The binder covers a patch of a bacterial integron cassette protein where strands expose aromatic and acidic side chains, bordered by loops and short helices.

Target sequence: MKSSKPGEATSVSVENITPFGIWLYVKDKEYFLNYKDYPYFKDQTLNAIQNVQLLHGFHLYWPELDVDLEIDNLENPEKYPLKYNKQ

The starting design, an 87-residue minibinder, meets this surface with two helices and its N-terminal loop.

Starting sequence: MKYMDPKALLEKHKQIMERYIKYYIEEFKKTGDKELIEEFEEEMKQLLKRFGRRIKSYGFRNKKVREELYKELKDFMKDLIEKFKSQ

This is the structural model for those sequences.
Amino acid sequence: MKSSKPGEATSVSVENITPFGIWLYVKDKEYFLNYKDYPYFKDQTLNAIQNVQLLHGFHLYWPELDVDLEIDNLENPEKYPLKYNKQ
Amino acid sequence: MKYMDPKALLEKHKQIMERYIKYYIEEFKKTGDKELIEEFEEEMKQLLKRFGRRIKSYGFRNKKVREELYKELKDFMKDLIEKFKSQ
């Protein structure tokens, strides 16, 4: 199975970037990733945020930001408590 | 980006590695392609490399703790690779 796919690009996209977070479309669902819970995307370039891949149908990867997320993490954030620690 | 909890980051990487071995075992069962073993190993080594970069870049300054967490993920990765190879 090959995971580097133009067809996979149609199954994932950043649809909207707002002052408070980003809207991510994956397959047939939308997710709002607020910057409080996903600080990886705050103050990044539009091109870096929009450059996302869906690998193997479960792994979201932003190569320019070096960010890995799983679809299961987005659907079940309480199950995967990756916390941003503010100083 | 400010400080991130390094133990939470470790658990995130373990979770995605576990998701990867499930994916590769399923693909191996479908195809019998022995090249999947080498592909899995390379993907896990890349994830370990990313983890090492991330725990440094998130500003966690305790080098001994960083090295301990890196070793823990490396050992976890080695166990997963051996598990897949025993398929």

All structures and effects on binding are computed, and none has been tested by experiment. Each variant is built on and compared with the incumbent, the best design so far. Mutations are always in the binder, and the residues they are said to touch belong to the target.

What does Y23K/L47M do, when Tyr23 hydrogen-bonds to the target's His56 and rests on Phe58, while Leu47 grazes Asp68? The calculation strongly disfavors it. No reliable bound arrangement emerges; losing the binder's aromatic ring is one possible cause.

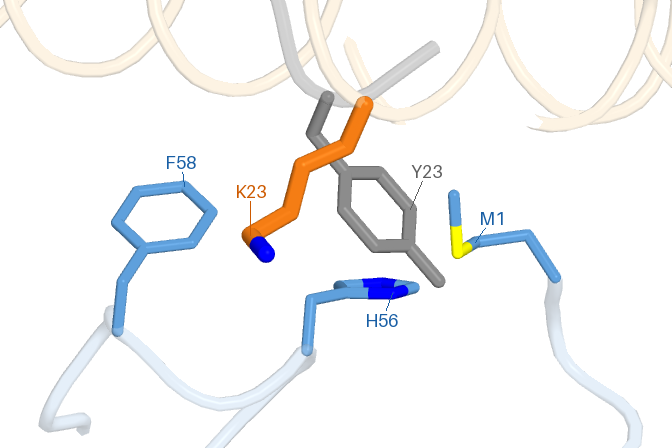
Y23K near the target's His56 and Phe58, with the old side chain gray, the new one orange and target residues blue. In every panel, a dashed line is a polar contact in that particular model; the text goes by what most predictions agree on, which may be fewer bonds.

How does A8S/Q15H fare, given that in the first helix Ala8 brushes the target's Pro81, Leu82 and Lys83, and Gln15 leans on Tyr80? It is computed to be favorable and becomes the incumbent. Ser8 makes little contact, but His15 hydrogen-bonds to Glu70 and Tyr80. A ring that both packs and bonds plausibly helps, though neither mutation is tested alone.

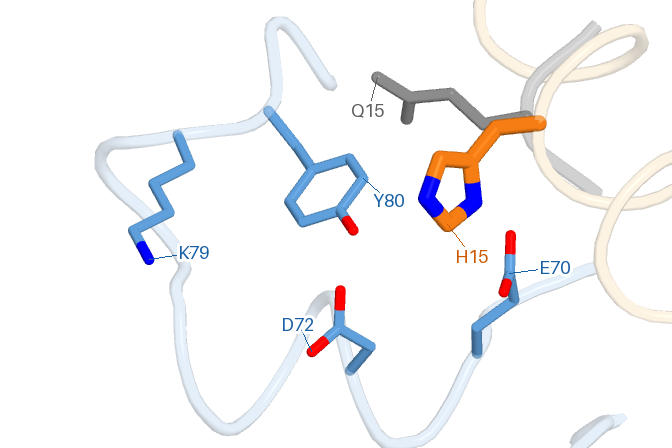
Q15H with the target's Glu70 and Tyr80.

What follows from D5E/K12G, where Asp5 skims the target's Tyr84 and Lys12 hydrogen-bonds to the Asp68 backbone? This variant is disfavored by the calculation. The binder shifts and Glu5 reaches Lys83 and Asn85, but Gly12 holds no lasting contact. Glycine may both leave a gap and loosen the helix.

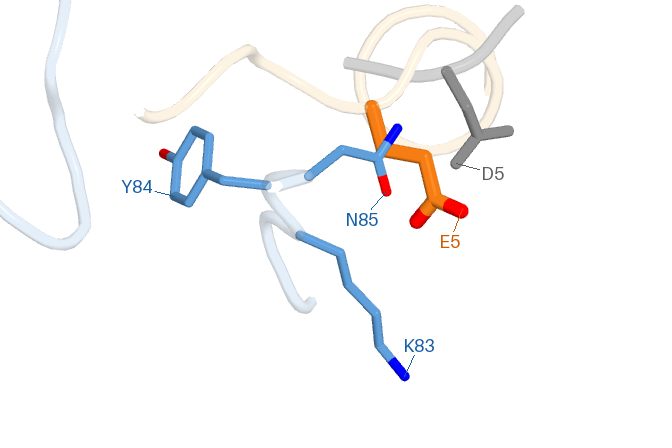
D5E with the target's Lys83, Tyr84 and Asn85.

And K12N/Y20T, which changes that same lysine along with Tyr20, a neighbor of the target's His56, Phe58 and His59? The calculation favors it, and it takes over as incumbent. Asn12 keeps the backbone bond and adds Tyr80, while Thr20 makes only faint contact. The binder resettles and its Arg19 pairs with the target's Glu70, so the gain may lie in the overall fit.

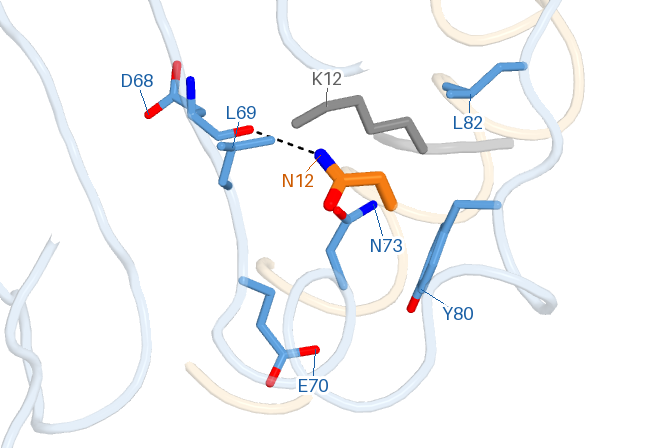
K12N with the target's Asp68 and Tyr80.

Where does Y3Q/E43Q lead, with Tyr3 lying along the target's Lys83 and Asn85, and Glu43 hydrogen-bonded to His56? It is computed to be about neutral, so the incumbent stays. Gln3 moves to Pro39 and Gln43 loses steady contact, suggesting that neither original interaction is indispensable.

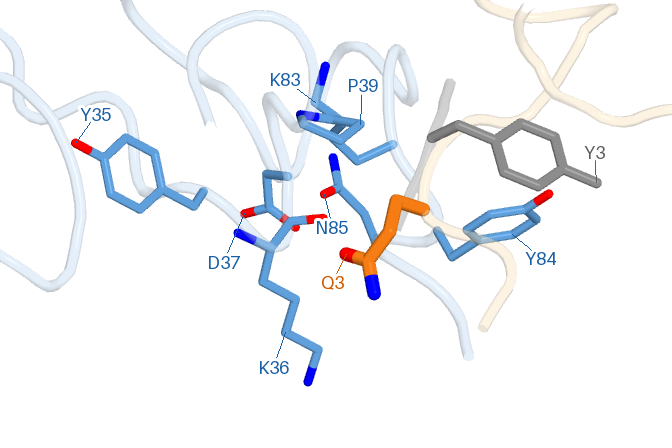
Y3Q with the target's Pro39, Lys83 and Asn85.

What about R19Y/R50N, when Arg19 pairs with the target's Glu70, and Arg50 pairs with Asp68 while bonding to Tyr61? The result is computed to be highly unfavorable. Tyr19 retains only Phe58; Asn50 still reaches Tyr61 and Asp68, but without a charge. Removing two salt bridges together probably matches this acidic surface poorly.

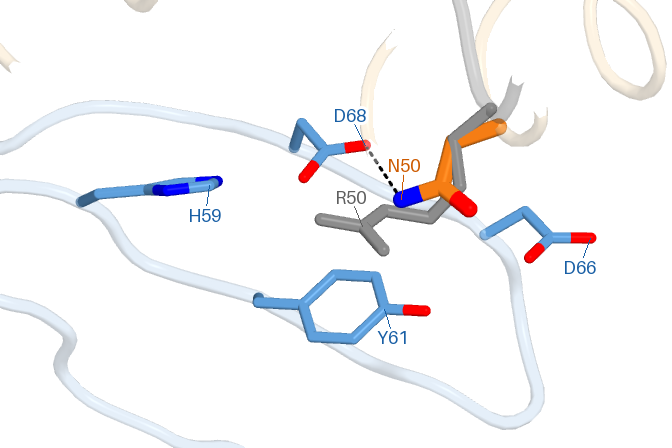
R50N with the target's Tyr61, Asp66 and Asp68.

How does M4L/L47K compare, given that Met4 rests on the target's Tyr80 and Leu47 on Asp68? The calculation disfavors it. Leu4 meets Tyr40, Leu82 and Tyr84, and Lys47 bonds to His59 and pairs with Asp68. The binder's Arg53, however, loses its salt bridge to the target's Asp66, so the new charge may merely trade one interaction for another.

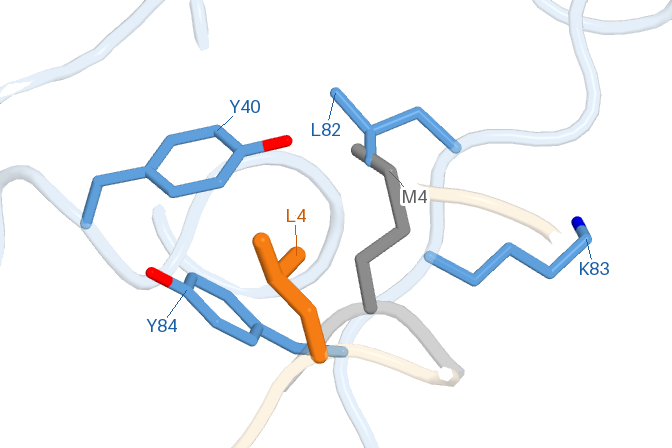
M4L with the target's Tyr40, Leu82 and Tyr84, the old binder overlaid on the new pose.

What comes of E11A/L47M, which alters the same leucine and Glu11, a residue with no steady partner? The calculation finds little difference, and the incumbent remains. Ala11 stays clear of the target, and Met47 brushes His59 and Asp68. Methionine seems tolerable, which casts suspicion on Y23K in the earlier pairing, although the background differs.

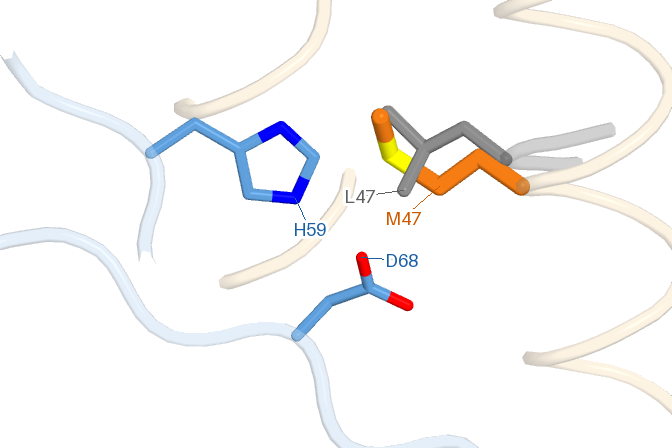
L47M with the target's His59 and Asp68.

What is the effect of Y3W/T20A, with Tyr3 beside the target's Lys83 and Asn85, and Thr20 just reaching His56 and Phe58? It is neither favored nor disfavored by the calculation, and is not kept. Trp3 grazes Pro39 and Ala20 grazes Phe58, so both positions appear permissive.

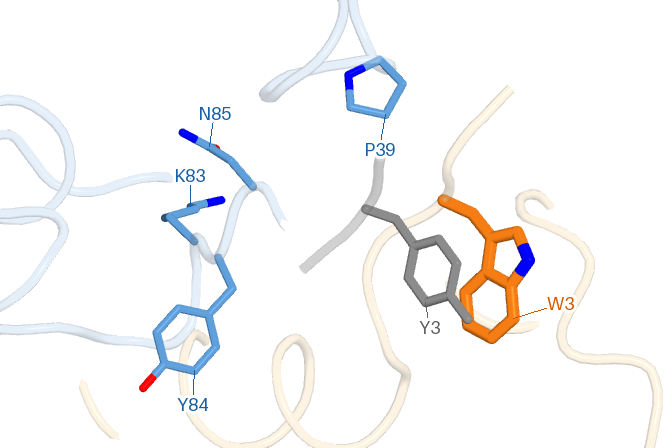
Y3W with the target's Pro39, Lys83 and Asn85.

How does M4I/H13R turn out, where Met4 contacts the target's Tyr80 and His13 lightly touches Asp68? It is heavily disfavored by the calculation. Ile4 finds Tyr40 and Tyr84, while Arg13 only skims Asp66. The binder shifts, parting its Glu43 from the target's His56 and bringing its Glu67 near the target's Asp66, where like charges may repel.

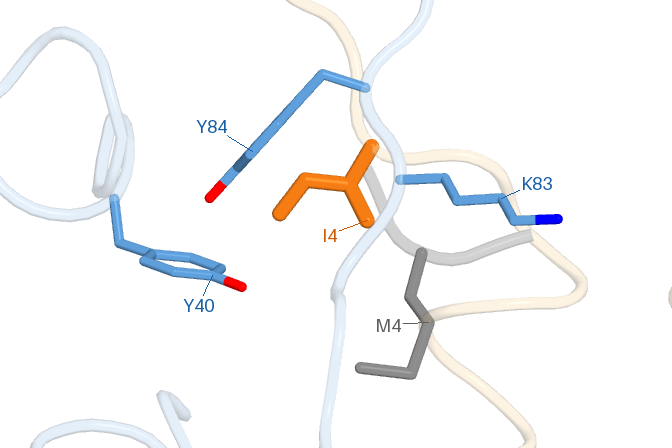
M4I with the target's Tyr40 and Tyr84, the old binder overlaid on the new pose.

And K2N/M4I, which combines that isoleucine with a change at Lys2, currently against the target's Leu82 and Tyr84? This pair is computed to be favorable and is carried forward. The binder shifts, with Asn2 on Lys36 and Pro39, and Ile4 on Pro39 and Tyr40. Those rings plausibly suit a branched hydrophobic side chain, but the contrast with M4I/H13R shows that the accompanying mutation matters.

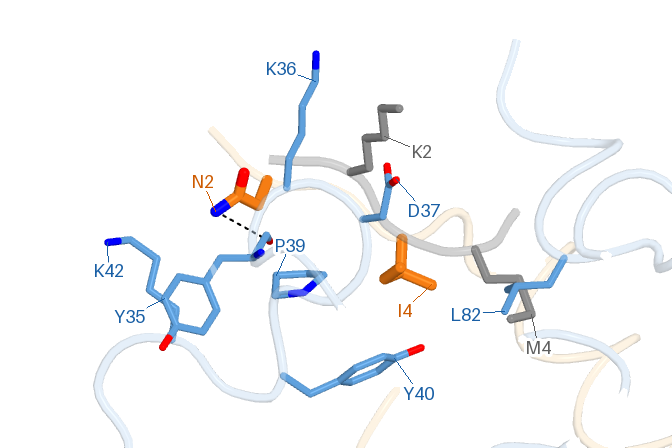
K2N/M4I with the target's Lys36, Pro39 and Tyr40.

What happens with D5E/R19S, when Asp5 has no stable contact and Arg19 now pairs with the target's Glu70 and Asp72? The computed effect is about neutral, leaving the incumbent in place. Glu5 is also unengaged, while Ser19 keeps Phe58 and hydrogen-bonds to Glu70. That bond apparently suffices, hinting that the earlier R19Y/R50N penalty came from losing Arg50 or introducing tyrosine.

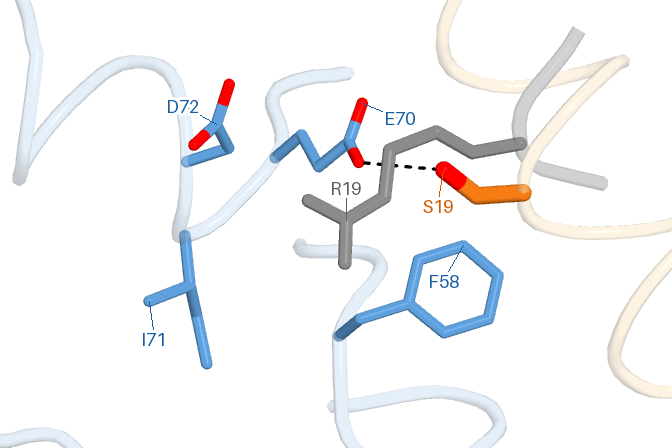
R19S with the target's Phe58, Glu70 and Asp72.

How is S8A/E43R judged, given that Ser8 sits against the target's Leu82 and Glu43 bonds to His56? The calculation disfavors it. Both new residues keep those neighbors, but the hydrogen bond disappears. Since E43Q lost that bond without evident cost, arginine's charge or bulk, or the loss of serine, may matter more.

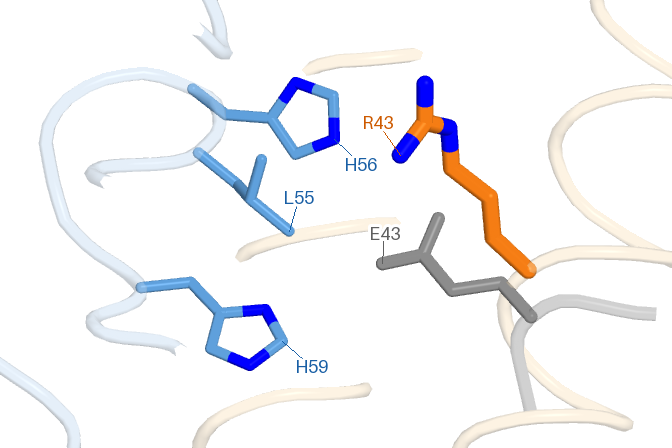
E43R with the target's His56.

What does M1D/R19S bring, changing the unengaged Met1 and the arginine paired with the target's Glu70 and Asp72? It is computed to be very unfavorable, and the binder cannot be placed with confidence. R19S was tolerated alongside D5E, so suspicion falls on M1D, though the contacts offer no explanation.

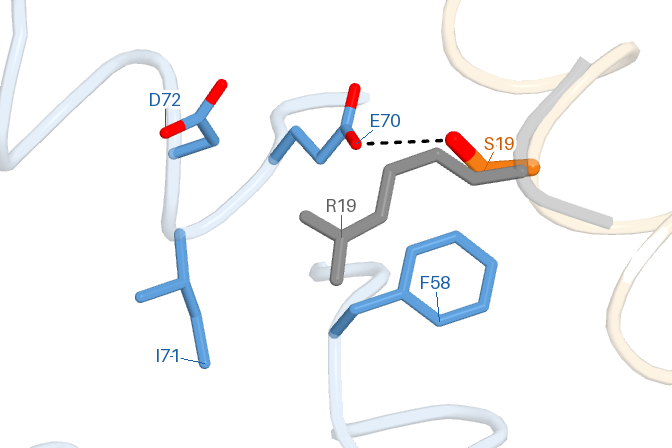
R19S with the target's Phe58, Glu70 and Asp72.

Where does N12Y/Y24N stand, with Asn12 touching the target's Leu82 and bonding to the Asp68 backbone, and Tyr24 resting on His56? It is disfavored by the calculation. Tyr12 spreads across Leu69, Glu70, Asn73, Tyr80 and Leu82, while Asn24 nearly leaves His56. The larger residue may crowd its neighbors, or the binder may miss Tyr24.

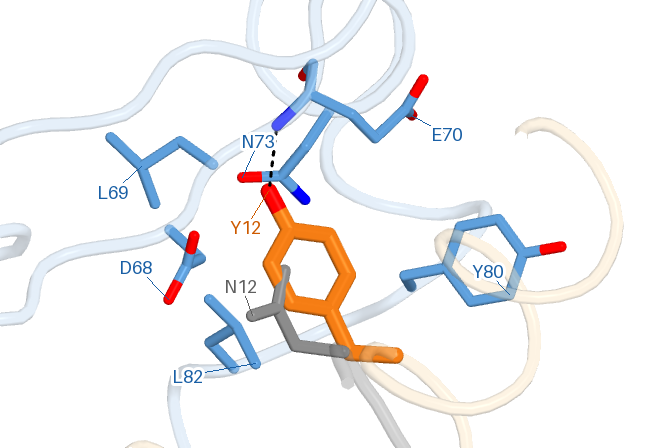
N12Y with the target's Leu69, Glu70, Asn73, Tyr80 and Leu82.

What of Y23Q/L47F, where Tyr23 lies on the target's His56 and Leu47 on Asp68? The variant is computed to be unfavorable. Gln23 only brushes His56 and Phe58, while Phe47 presses on His59 and Asp68. Losing the tyrosine ring may again be costly, though bulk beside an aspartate could also contribute.

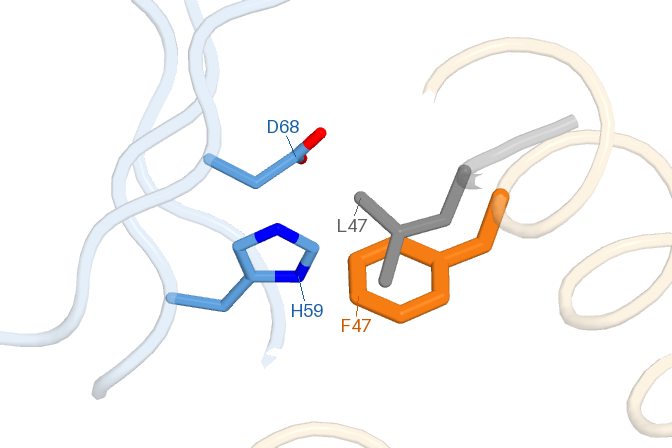
L47F with the target's His59 and Asp68.

How does N12M/E43L perform, replacing the residues that bond to the target's Asp68 backbone and His56? The calculation disfavors it by a wide margin. Met12 lies against Leu69, Asn73 and Tyr80, and Leu43 scarcely reaches His56. Each bond is lost, and hydrophobic replacements at both sites may leave polar groups poorly satisfied.

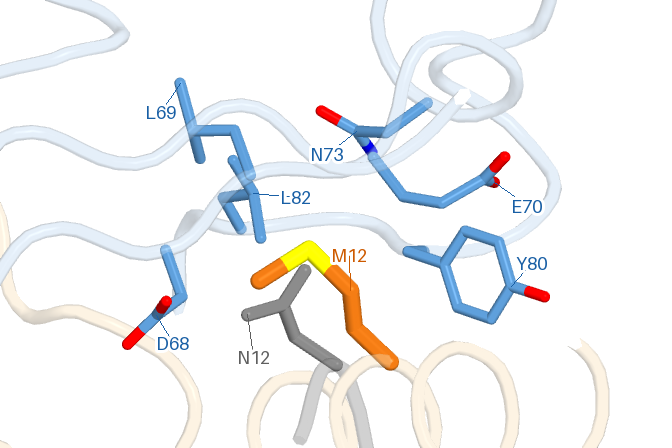
N12M with the target's Asp68, Leu69, Asn73 and Tyr80.

And N12Q/R19S, which changes the residues engaging the target's Asp68 backbone and its Glu70 and Asp72? It is computed to be roughly neutral, and the incumbent holds. Gln12 gives up the backbone bond and rests on Tyr80, while Ser19 again bonds to Glu70. Polar character at binder position 12 may count for more than any particular bond.

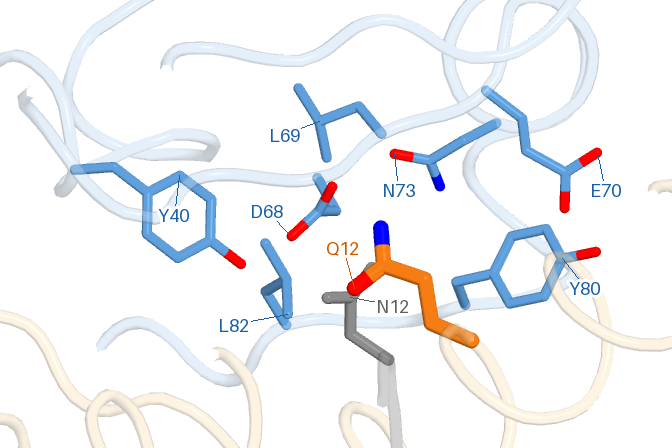
N12Q with the target's Asp68 and Tyr80.

The best design overall combines A8S/Q15H, K12N/Y20T and K2N/M4I. The calculation favors it greatly over the start and models its interface with confidence.

Final sequence: MNYIDPKSLLENHKHIMERTIKYYIEEFKKTGDKELIEEFEEEMKQLLKRFGRRIKSYGFRNKKVREELYKELKDFMKDLIEKFKSQ

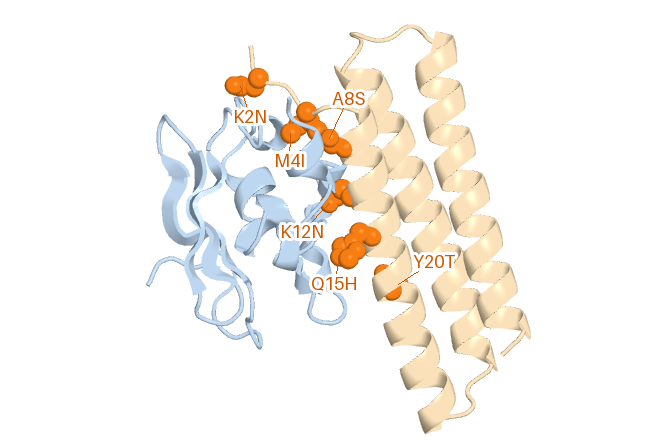
The final complex, with the target pale blue, the binder pale orange and the side chains that differ from the start as orange spheres.

The predictions favor a binder that meets the target's Asp66 and Asp68 with arginines, here at positions 53 and 50. Along the first helix, they favor a polar residue such as asparagine at 12, histidine at 15 between the target's Glu70 and Tyr80, and tyrosines at 23 and 24 against its His56. The binder's Ile16 packs on the central strands, and position 19 accepts arginine or serine facing the target's Glu70. In the binder's loop, Asn2 with Ile4 suits the target's Pro39 and Tyr40, and position 47 accommodates leucine or methionine.

The predictions argue against glycine or large hydrophobic residues at binder position 12, aspartate at 1, arginine at 13, arginine or leucine at 43, and lysine or phenylalanine at 47. Because every mutation came with a partner, these preferences remain inferences.